# Side-chain swaps in a minibinder against an SMI1/KNR4 family protein

The target is an SMI1/KNR4 family protein from Bacteroidales, possibly represented here by a single domain. Its binding site consists mostly of β-strands, with many acidic and aromatic side chains. All structures and effects on binding described here are computed predictions, not measurements.

Target sequence: MEKLELIPNVSVGMFVLGDNINKYLNLPHTVEHIEDEYLSYDDYDFPEQYVSMWVENQKIDTIHCDRYCFWQNENLIGMSYDRFLLLIGGQQPDVEDVCYLPISRDRGQNHKVYDFEDFGLQIWVWRNKIRSVSITKYDSEE

Starting sequence of the 73-residue minibinder: MKYLIKASSVSVVIDDNLKDGDEVIIKVKAGDDTIIFRIKLNDGKLVVNIEREKADGDTVELDGSFVLIKRID

Co-folded model of the target and the binder:
């Protein structure tokens, strides 16, 4: 099994941002089409690779990792946010948001959501640990 | 600024007329459940609460894959 190594702005493991999804359909997967008045996406899950994806116009838009995502031989998932900042040279995030996700009726998790646009990364942090990473290309002209 | 927020099997797009201190509440059906987005802007930071409400009114953990917040155009 290929290691899920991040190449910023390019790929995670075998999956390349912007590639036609048809290249990967021989791998076991599930897909759900999401359509509303403004958006049309396919939500792919590749359970054997532990990744999920947003696919738009048959092209990979975003790759999501919640178990394995290796950067410089270290897994970002479970890494402390402070360690991550050291690995990327102390760069500050371009965006910081807060997202509350419920666990049960009376409990939830306040995630800090950080965008590092130069690296194509959105980092979800709870209790100072990275819980998931989304990899996408950021457009400066939008 | 538009914000794309994906949660579970639904997504929403919010226009950039959101003012600091305002709150937008969007309810979207997901099967028999309702996904509720409570979104406000606080000092340029987006503060998002996402809940999944069952048909009986109880609030439960989100199901589905991942949550994504993107700034578009």
């Amino acid at each position: 099994m290929e290691k899920l190594e991040l190449i910023p702005n390019v790929s995670v493991g075998m999956f390349v941002l912007g590639d036609n999804i048809n290249k990967y359909l021989n791998l076991p997967h599930t897909v759900e089409h999401i359509e509303d008045e403004y958006l049309s996406y396919d939500d792919y899950d590749f359970p054997e690779q532990y990744v999920s994806m947003w696919v738009e116009n048959q092209k990979i838009d975003t790759i999501h990792c919640d178990r394995y995502c290796f950067w410089q031989n270290e897994n970002l998932i479970g890494m402390s946010y402070d360690r991550f900042l050291l690995l990327i040279g102390g760069q500050q995030p371009d965006v910081e948001d807060v997202c509350y996700l419920p666990i049960s009726r009376d409990r939830g998790q306040n995630h800090k959501v950080y965008d590092f646009e130069d690296f194509g990364l959105q980092i979800w942090v709870w209790r100072n640990k990275i819980r998931s990473v989304s990899i996408t290309k950021y457009d400066s002209e939008e | 600024m538009k914000y794309l927020i994906k949660a579970s099997s639904v997504s929403v797009v919010i226009d950039d007329n959101l003012k600091d201190g305002d709150e937008v509440i969007i309810k979207v059906k997901a099967g028999d459940d309702t996904i509720i987005f409570r979104i406000k802007l606080n000092d340029g930071k987006l503060v998002v609460n996402i809940e999944r409400e069952k048909a009986d009114g109880d609030t439960v953990e989100l199901d589905g894959s991942f949550v994504l917040i993107k700034r578009i155009d």

In the starting model, the binder's fifth strand pairs through its backbone with target Asp97 to Tyr100. Its first two strands face the region of target Asp36, Leu39 and Asp43, and its seventh lies against target Val95 and Trp124. Each design is compared with the parent sequence, meaning the best one up to that point. Swaps always refer to binder residues.

## The patch around target Glu32 and Asp36

The first design, Ser11Gln, replaces a second-strand serine that hydrogen-bonds to target Asp36. Predicted binding is much weaker, and the complex cannot be modelled reliably. Glutamine can also donate hydrogen bonds, but its long, flexible side chain may place the amide poorly here.

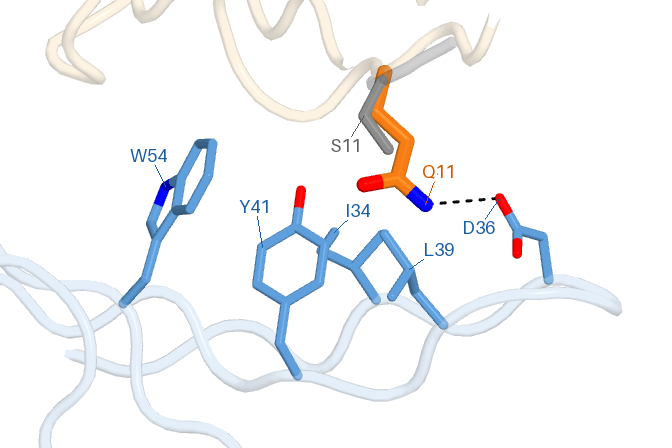
Ser11Gln near target Asp36, Leu39 and Tyr41, with the old side chain in gray, the new one in orange and target residues in blue. These views use one predicted model apiece and draw its polar contacts as dashes; the description keeps to bonds found in a majority of the models.

Ser9His alters a loop residue that only grazes target Glu32 and Ile34. The swap is predicted to boost binding, and it enters the parent sequence. The histidine rests against target Glu32 and hydrogen-bonds to it, so the gain probably comes from a polar ring reaching a carboxylate that serine is too short to engage.

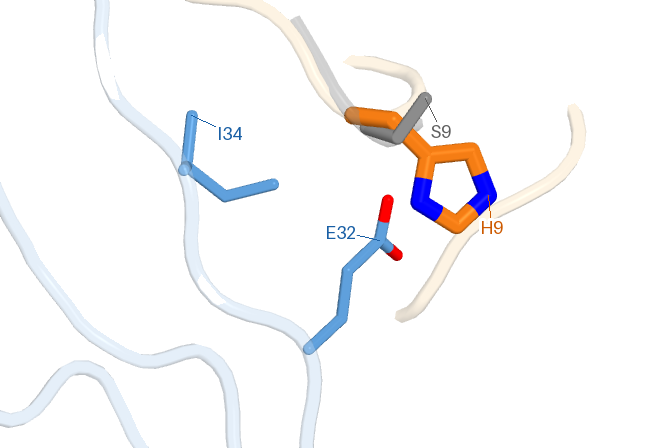
Ser9His beside target Glu32 and Ile34.

## The binder's sixth strand and the following loop

Phe66Lys removes a loop aromatic that lies against target Ser52, Met53 and His64. This design ranks lower. The lysine forms salt bridges with target Asp43 and Asp45, while binder Lys6 trades target Asp43 for Glu56 and binder His9 no longer rests against target Glu32. The new charge pairs apparently fail to make up for the ring and the rearrangement around it.

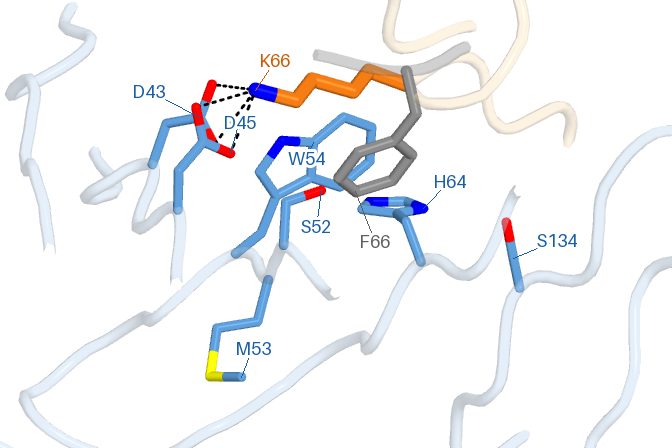
Phe66Lys with target Asp43, Asp45, Ser52, Met53 and His64.

In the sixth strand, Asp58 forms a salt bridge with target Arg105. Asp58Tyr is predicted to be strongly deleterious, and no dependable binding arrangement emerges. Loss of the negative charge and the bulk of the ring are both plausible causes.

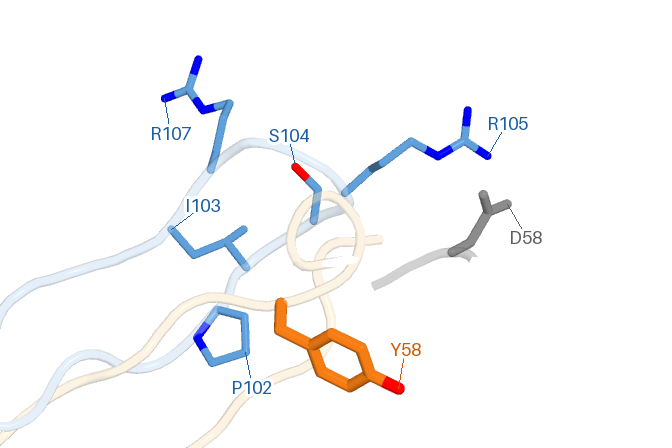
Asp58Tyr, overlaid on the earlier design's pose, near target Pro102 to Arg105 and Arg107.

Ile36Thr+Phe66Gly combines a swap in the fourth strand, which has no persistent contact with the target, with removal of the ring beside target Ser52, Met53 and His64. The pair is predicted to diminish binding sharply. Neither new residue engages the target, and binder Ser65 loses its hydrogen bond to target Asp43, although binder Thr59 now meets target Ser104 and Arg105. An emptied surface and a looser loop could explain the drop, but the threonine at 36 may also disturb the binder's fold.

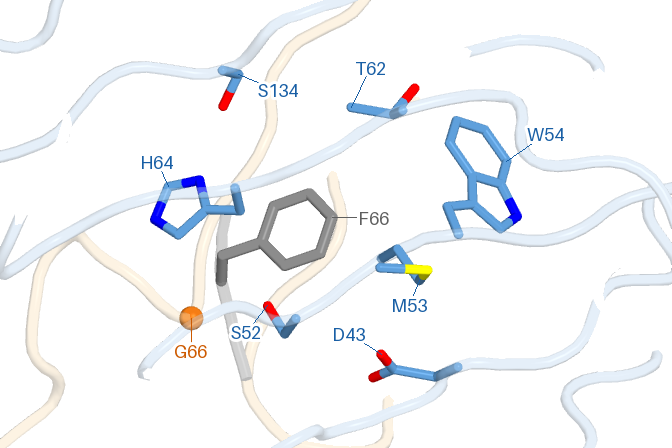
Phe66Gly with target Ser52, Met53, Trp54 and His64.

His9Ser+Phe66Asp returns the residue bonded to target Glu32 to serine and puts a carboxylate in place of the same phenylalanine. Predicted binding is far weaker, with no trustworthy model of the complex. The reversion gives up an earlier gain, and the aspartate may additionally be repelled by target Asp43 and Asp45.

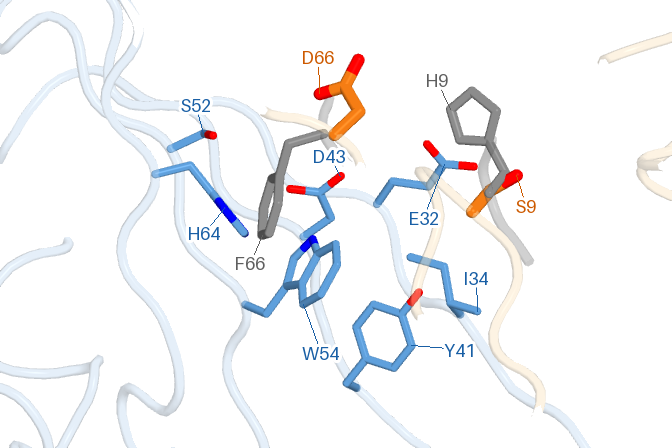
His9Ser+Phe66Asp with target Glu32, Ile34, Asp43, Ser52 and His64.

Phe66Asn presents target Ser52, Met53 and His64 with a neutral amide instead of the ring. It is predicted to be harmful. The asparagine hydrogen-bonds to target Ser52 and touches Trp54 and His64, but binder Lys6 again leaves target Asp43, and binder Leu4 loses contact with target Trp54. A small polar group seems a poor substitute for a broad, flat surface.

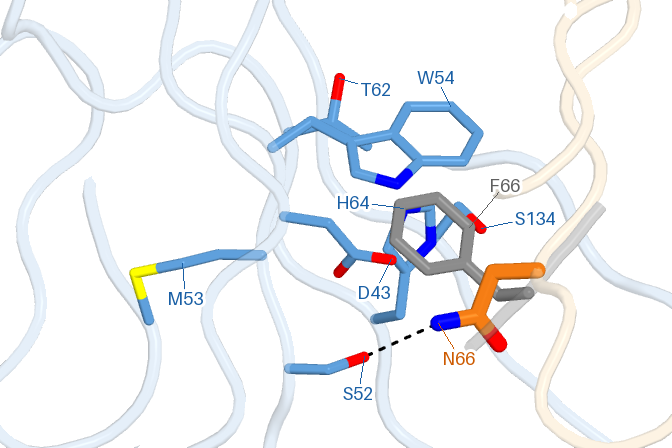
Phe66Asn with target Ser52, Met53, Trp54 and His64.

Earlier in the same loop, Leu62 sits against target Pro102. The design carrying its isomer, Leu62Ile, ranks lower. Isoleucine makes only marginal contact with the proline, and the hydrogen bond from binder Ser65 to target Asp43 disappears. Branching next to the backbone may alter the shape of the loop.

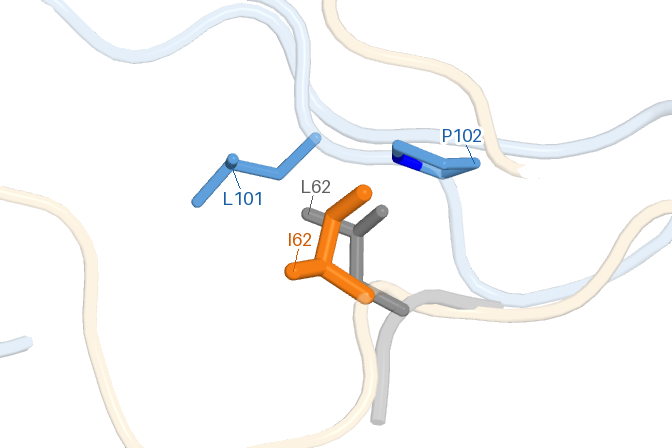
Leu62Ile beside target Leu101 and Pro102.

Leu62Phe sets a larger hydrophobic group at that Pro102 contact. Here predicted binding is much weaker. The ring still reaches the proline, but binder Leu4 loses target Trp54, and binder Lys6 shifts from target Tyr41 and Asp43 toward Leu39, Glu56 and Asp61. Touching Pro102 is evidently not enough, and leucine's shape may matter more for how the binder seats as a whole.

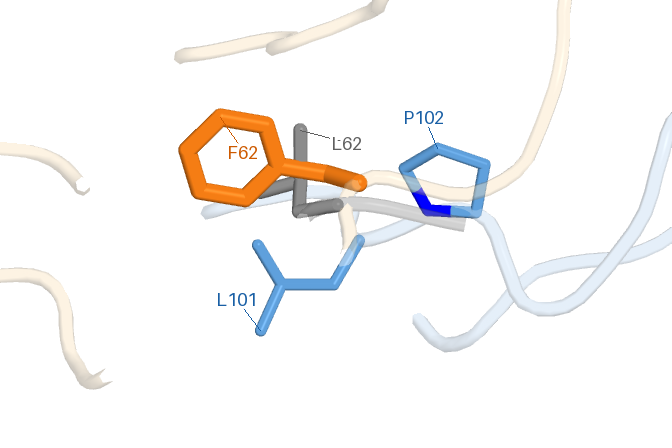
Leu62Phe beside target Leu101 and Pro102.

## The Asp36 loop and the Asp97 strand of the target

Ser11Arg+Arg71Gln changes both the serine bonded to target Asp36 and a seventh-strand arginine that touches target Val95 and forms a salt bridge with Asp97. The design ranks far lower, and its placement on the target is uncertain. Arginine may fit position 11 as awkwardly as glutamine, while a neutral residue at 71 cannot keep the salt bridge; the two effects are not separable.

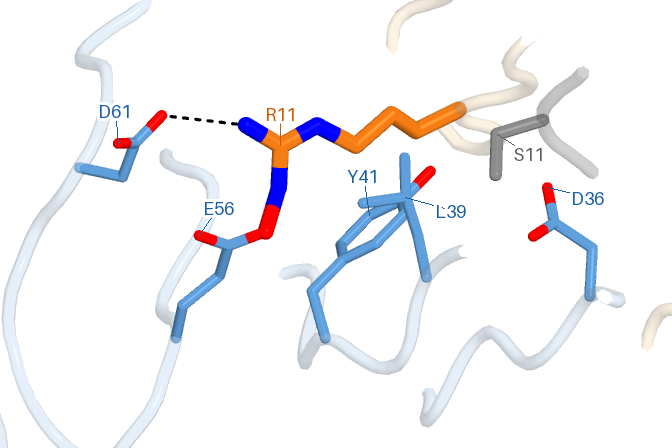
Ser11Arg near target Asp36, Leu39, Tyr41, Glu56 and Asp61.

Ser11His, on its own, replaces the hydroxyl that bonds to target Asp36 with an imidazole. It is predicted to be beneficial and joins His9 in the parent sequence. The histidine hydrogen-bonds to target Asp36 and Tyr41 and nestles against Leu39 and Tyr41, though elsewhere binder Lys45 loses its salt bridge with target Glu96. Unlike glutamine or arginine, a compact ring may be able to combine polar bonding with a close fit to this partly hydrophobic patch.

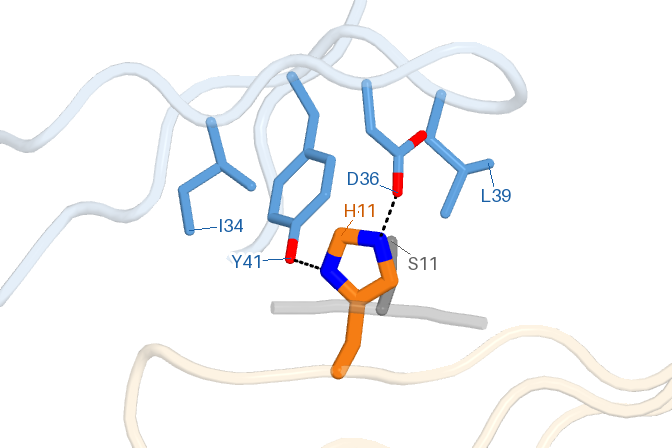
Ser11His with target Ile34, Asp36, Leu39 and Tyr41.

## The strand pairing and its flanks

Leu4Phe+Lys45Leu enlarges a first-strand residue touching target Leu39 and Trp54, and removes the charge from a fifth-strand residue lying along target Glu96 and Asp97. Together the swaps are predicted to be very harmful. Phe4 keeps the same partners, while Leu45 touches only Glu96. These modest contact changes do not account for so large a drop, though a hydrophobic residue beside carboxylates or crowding by the ring could contribute.

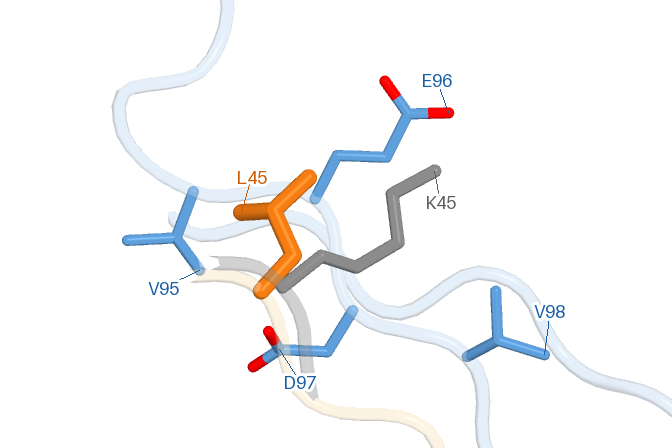
Lys45Leu beside target Val95 to Val98.

Lys45Pro+Leu62Ala replaces the lysine next to target Glu96 and Asp97 and shortens the leucine at target Pro102. Predicted binding is again far weaker, and no reliable complex is obtained. Proline lacks a backbone NH and may distort the start of the pairing strand, while alanine may leave the loop undersupported. Either could be responsible.

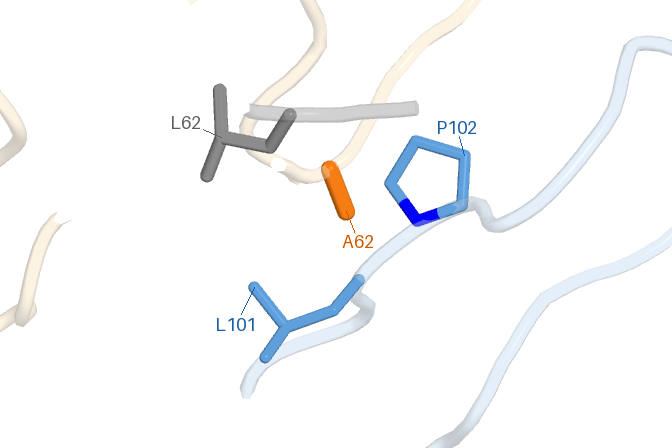
Leu62Ala beside target Leu101 and Pro102.

The next design is Val48Leu+Thr59Ile. Val48 makes backbone hydrogen bonds with target Val98 and Tyr100 and touches Cys99, whereas Thr59, in the sixth strand, only brushes target Arg105 and Asp106. Predicted binding is stronger, and both swaps pass into the parent sequence. Leu48 preserves the valine's contacts, and Ile59 lies against target Pro102, Ser104 and the Arg105 side of the loop. Binder Glu51 takes over from Leu62 at target Pro102, the backbone of binder Gly57 bonds to target Arg105, and contacts with target Tyr38 are lost. Added nonpolar contact along this loop is a plausible cause, but neither swap is tested alone.

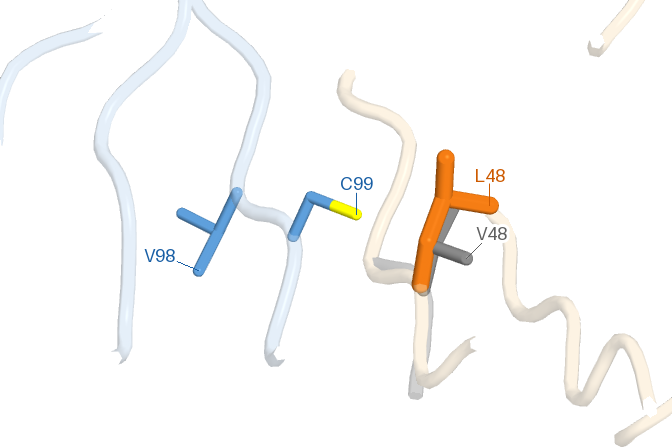
Val48Leu beside target Val98 and Cys99.

Leu46 touches target Asp97, and its backbone hydrogen-bonds to target Asp97 and Val98. Leu46Trp is predicted to diminish binding greatly, leaving the binder without a well-defined position. The indole may be too bulky to let the paired strands approach closely.

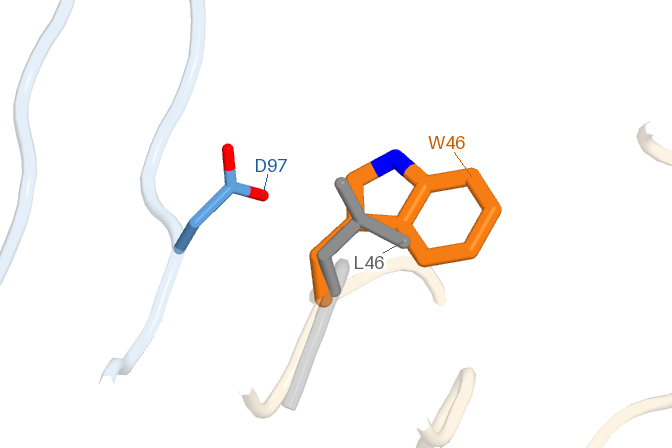
Leu46Trp, overlaid on the earlier design's pose, beside target Asp97.

## The binder's C-terminal segment and fifth strand

Ile69Val trims a seventh-strand residue that contacts target Val113 and Trp124 and bonds through its backbone to target Gln122. The swap is predicted to be neutral and is not retained. Valine keeps Trp124 and Gln122 but not Val113, and binder Val67 loses contact with target Leu101. The lost methyl group seems to contribute little.

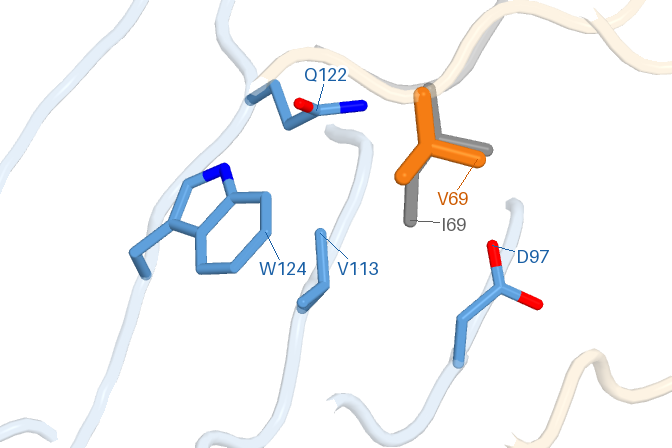
Ile69Val with target Asp97, Val113, Gln122 and Trp124.

Asp73Asn neutralizes the side chain of the binder's terminal residue, which has no lasting partner on the target. It is predicted to be harmless but no help, so the parent sequence stays. The asparagine touches target Glu142 and hydrogen-bonds to its backbone. Contact between two chain ends, both probably mobile, may be worth little.

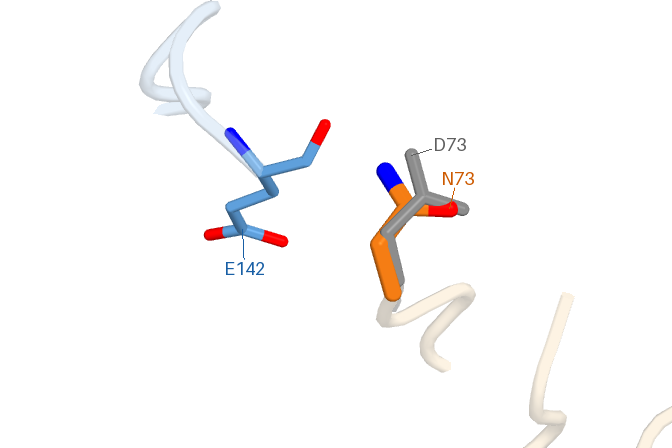
Asp73Asn beside target Glu142.

Phe66Leu keeps a hydrophobic residue where the ring now meets target Ser52 and His64. The design ranks lower. Leucine touches the same residues, so the contacts alone do not explain the result. Taken with the other swaps here, it suggests that the ring's size and flatness matter beyond simple hydrophobicity.

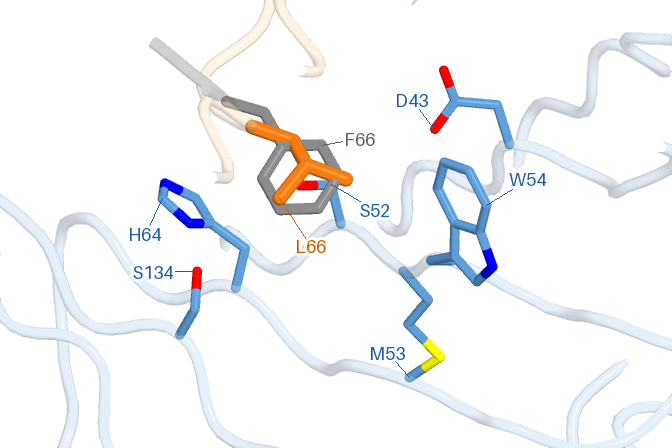
Phe66Leu with target Ser52, Met53, Trp54 and His64.

Lys45Arg+Val47Leu changes two fifth-strand residues, one touching target Glu96 and the other just within reach of target Val98. Predicted binding is essentially unchanged, and the pair is not adopted. Arg45 forms a salt bridge with Glu96, Leu47 settles against Val98, and binder His9 regains a hydrogen bond to target Glu32. These additions bring no net gain, perhaps because solvent exposure weakens them.

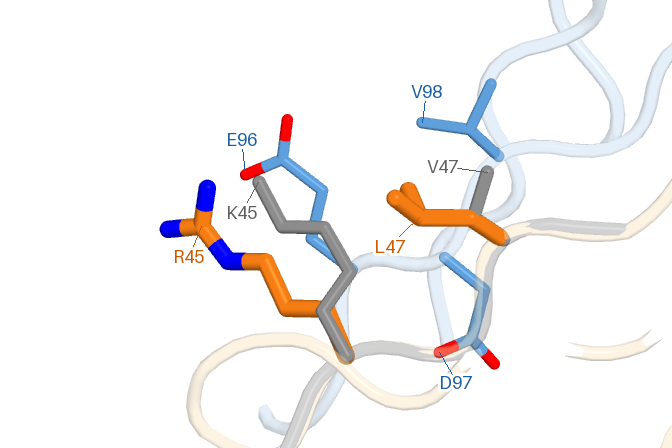
Lys45Arg+Val47Leu along target Glu96, Asp97 and Val98.

## What the predictions favor on this target

The best design is Ser9His+Ser11His+Val48Leu+Thr59Ile. It ranks far higher than the starting sequence, and its interface is modelled with confidence.

Its sequence: MKYLIKASHVHVVIDDNLKDGDEVIIKVKAGDDTIIFRIKLNDGKLVLNIEREKADGDIVELDGSFVLIKRID

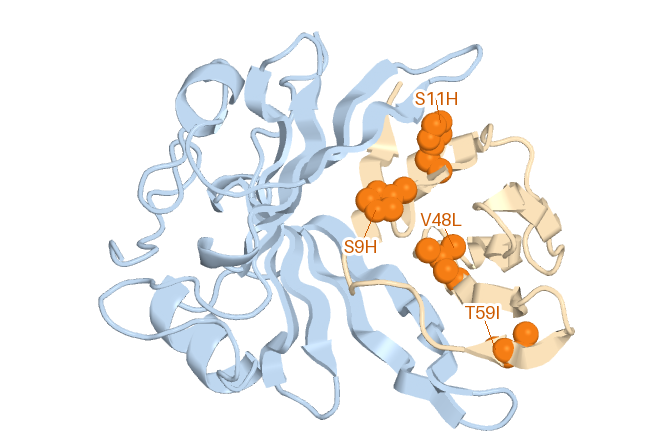
The whole final complex, with the target in pale blue, the binder in pale orange and the side chains that differ from the start as orange spheres.

The predictions favor a binder built on backbone pairing between its residues 46, 48 and 50 and target Asp97 to Tyr100, with aliphatic side chains at those positions. On one flank they favor histidine at binder 9, which ends up against target Glu32 and bonded to Asp43, and at binder 11, among target Asp36, Leu39 and Tyr41. Phenylalanine is preferred at binder 66, against target Ser52 and His64. On the other flank, isoleucine at binder 59, introduced together with leucine at 48, covers target Pro102, Ser104 and Arg105, and aspartate at 58 and leucine at 62 are best kept.

A basic residue at binder 45 and arginine at 71 suit target Glu96 and Asp97, although the evidence comes from paired swaps. Binder 69 accepts either isoleucine or valine against target Trp124, and binder 73 either aspartate or asparagine.

The predictions argue against large aromatics at binder 46, 58 and 62, long flexible side chains at 11, and every tested replacement of Phe66. On this acidic surface, an extra salt bridge does not by itself improve predicted binding; the gains accompany side chains that fit closely against the target while the strand pairing stays intact.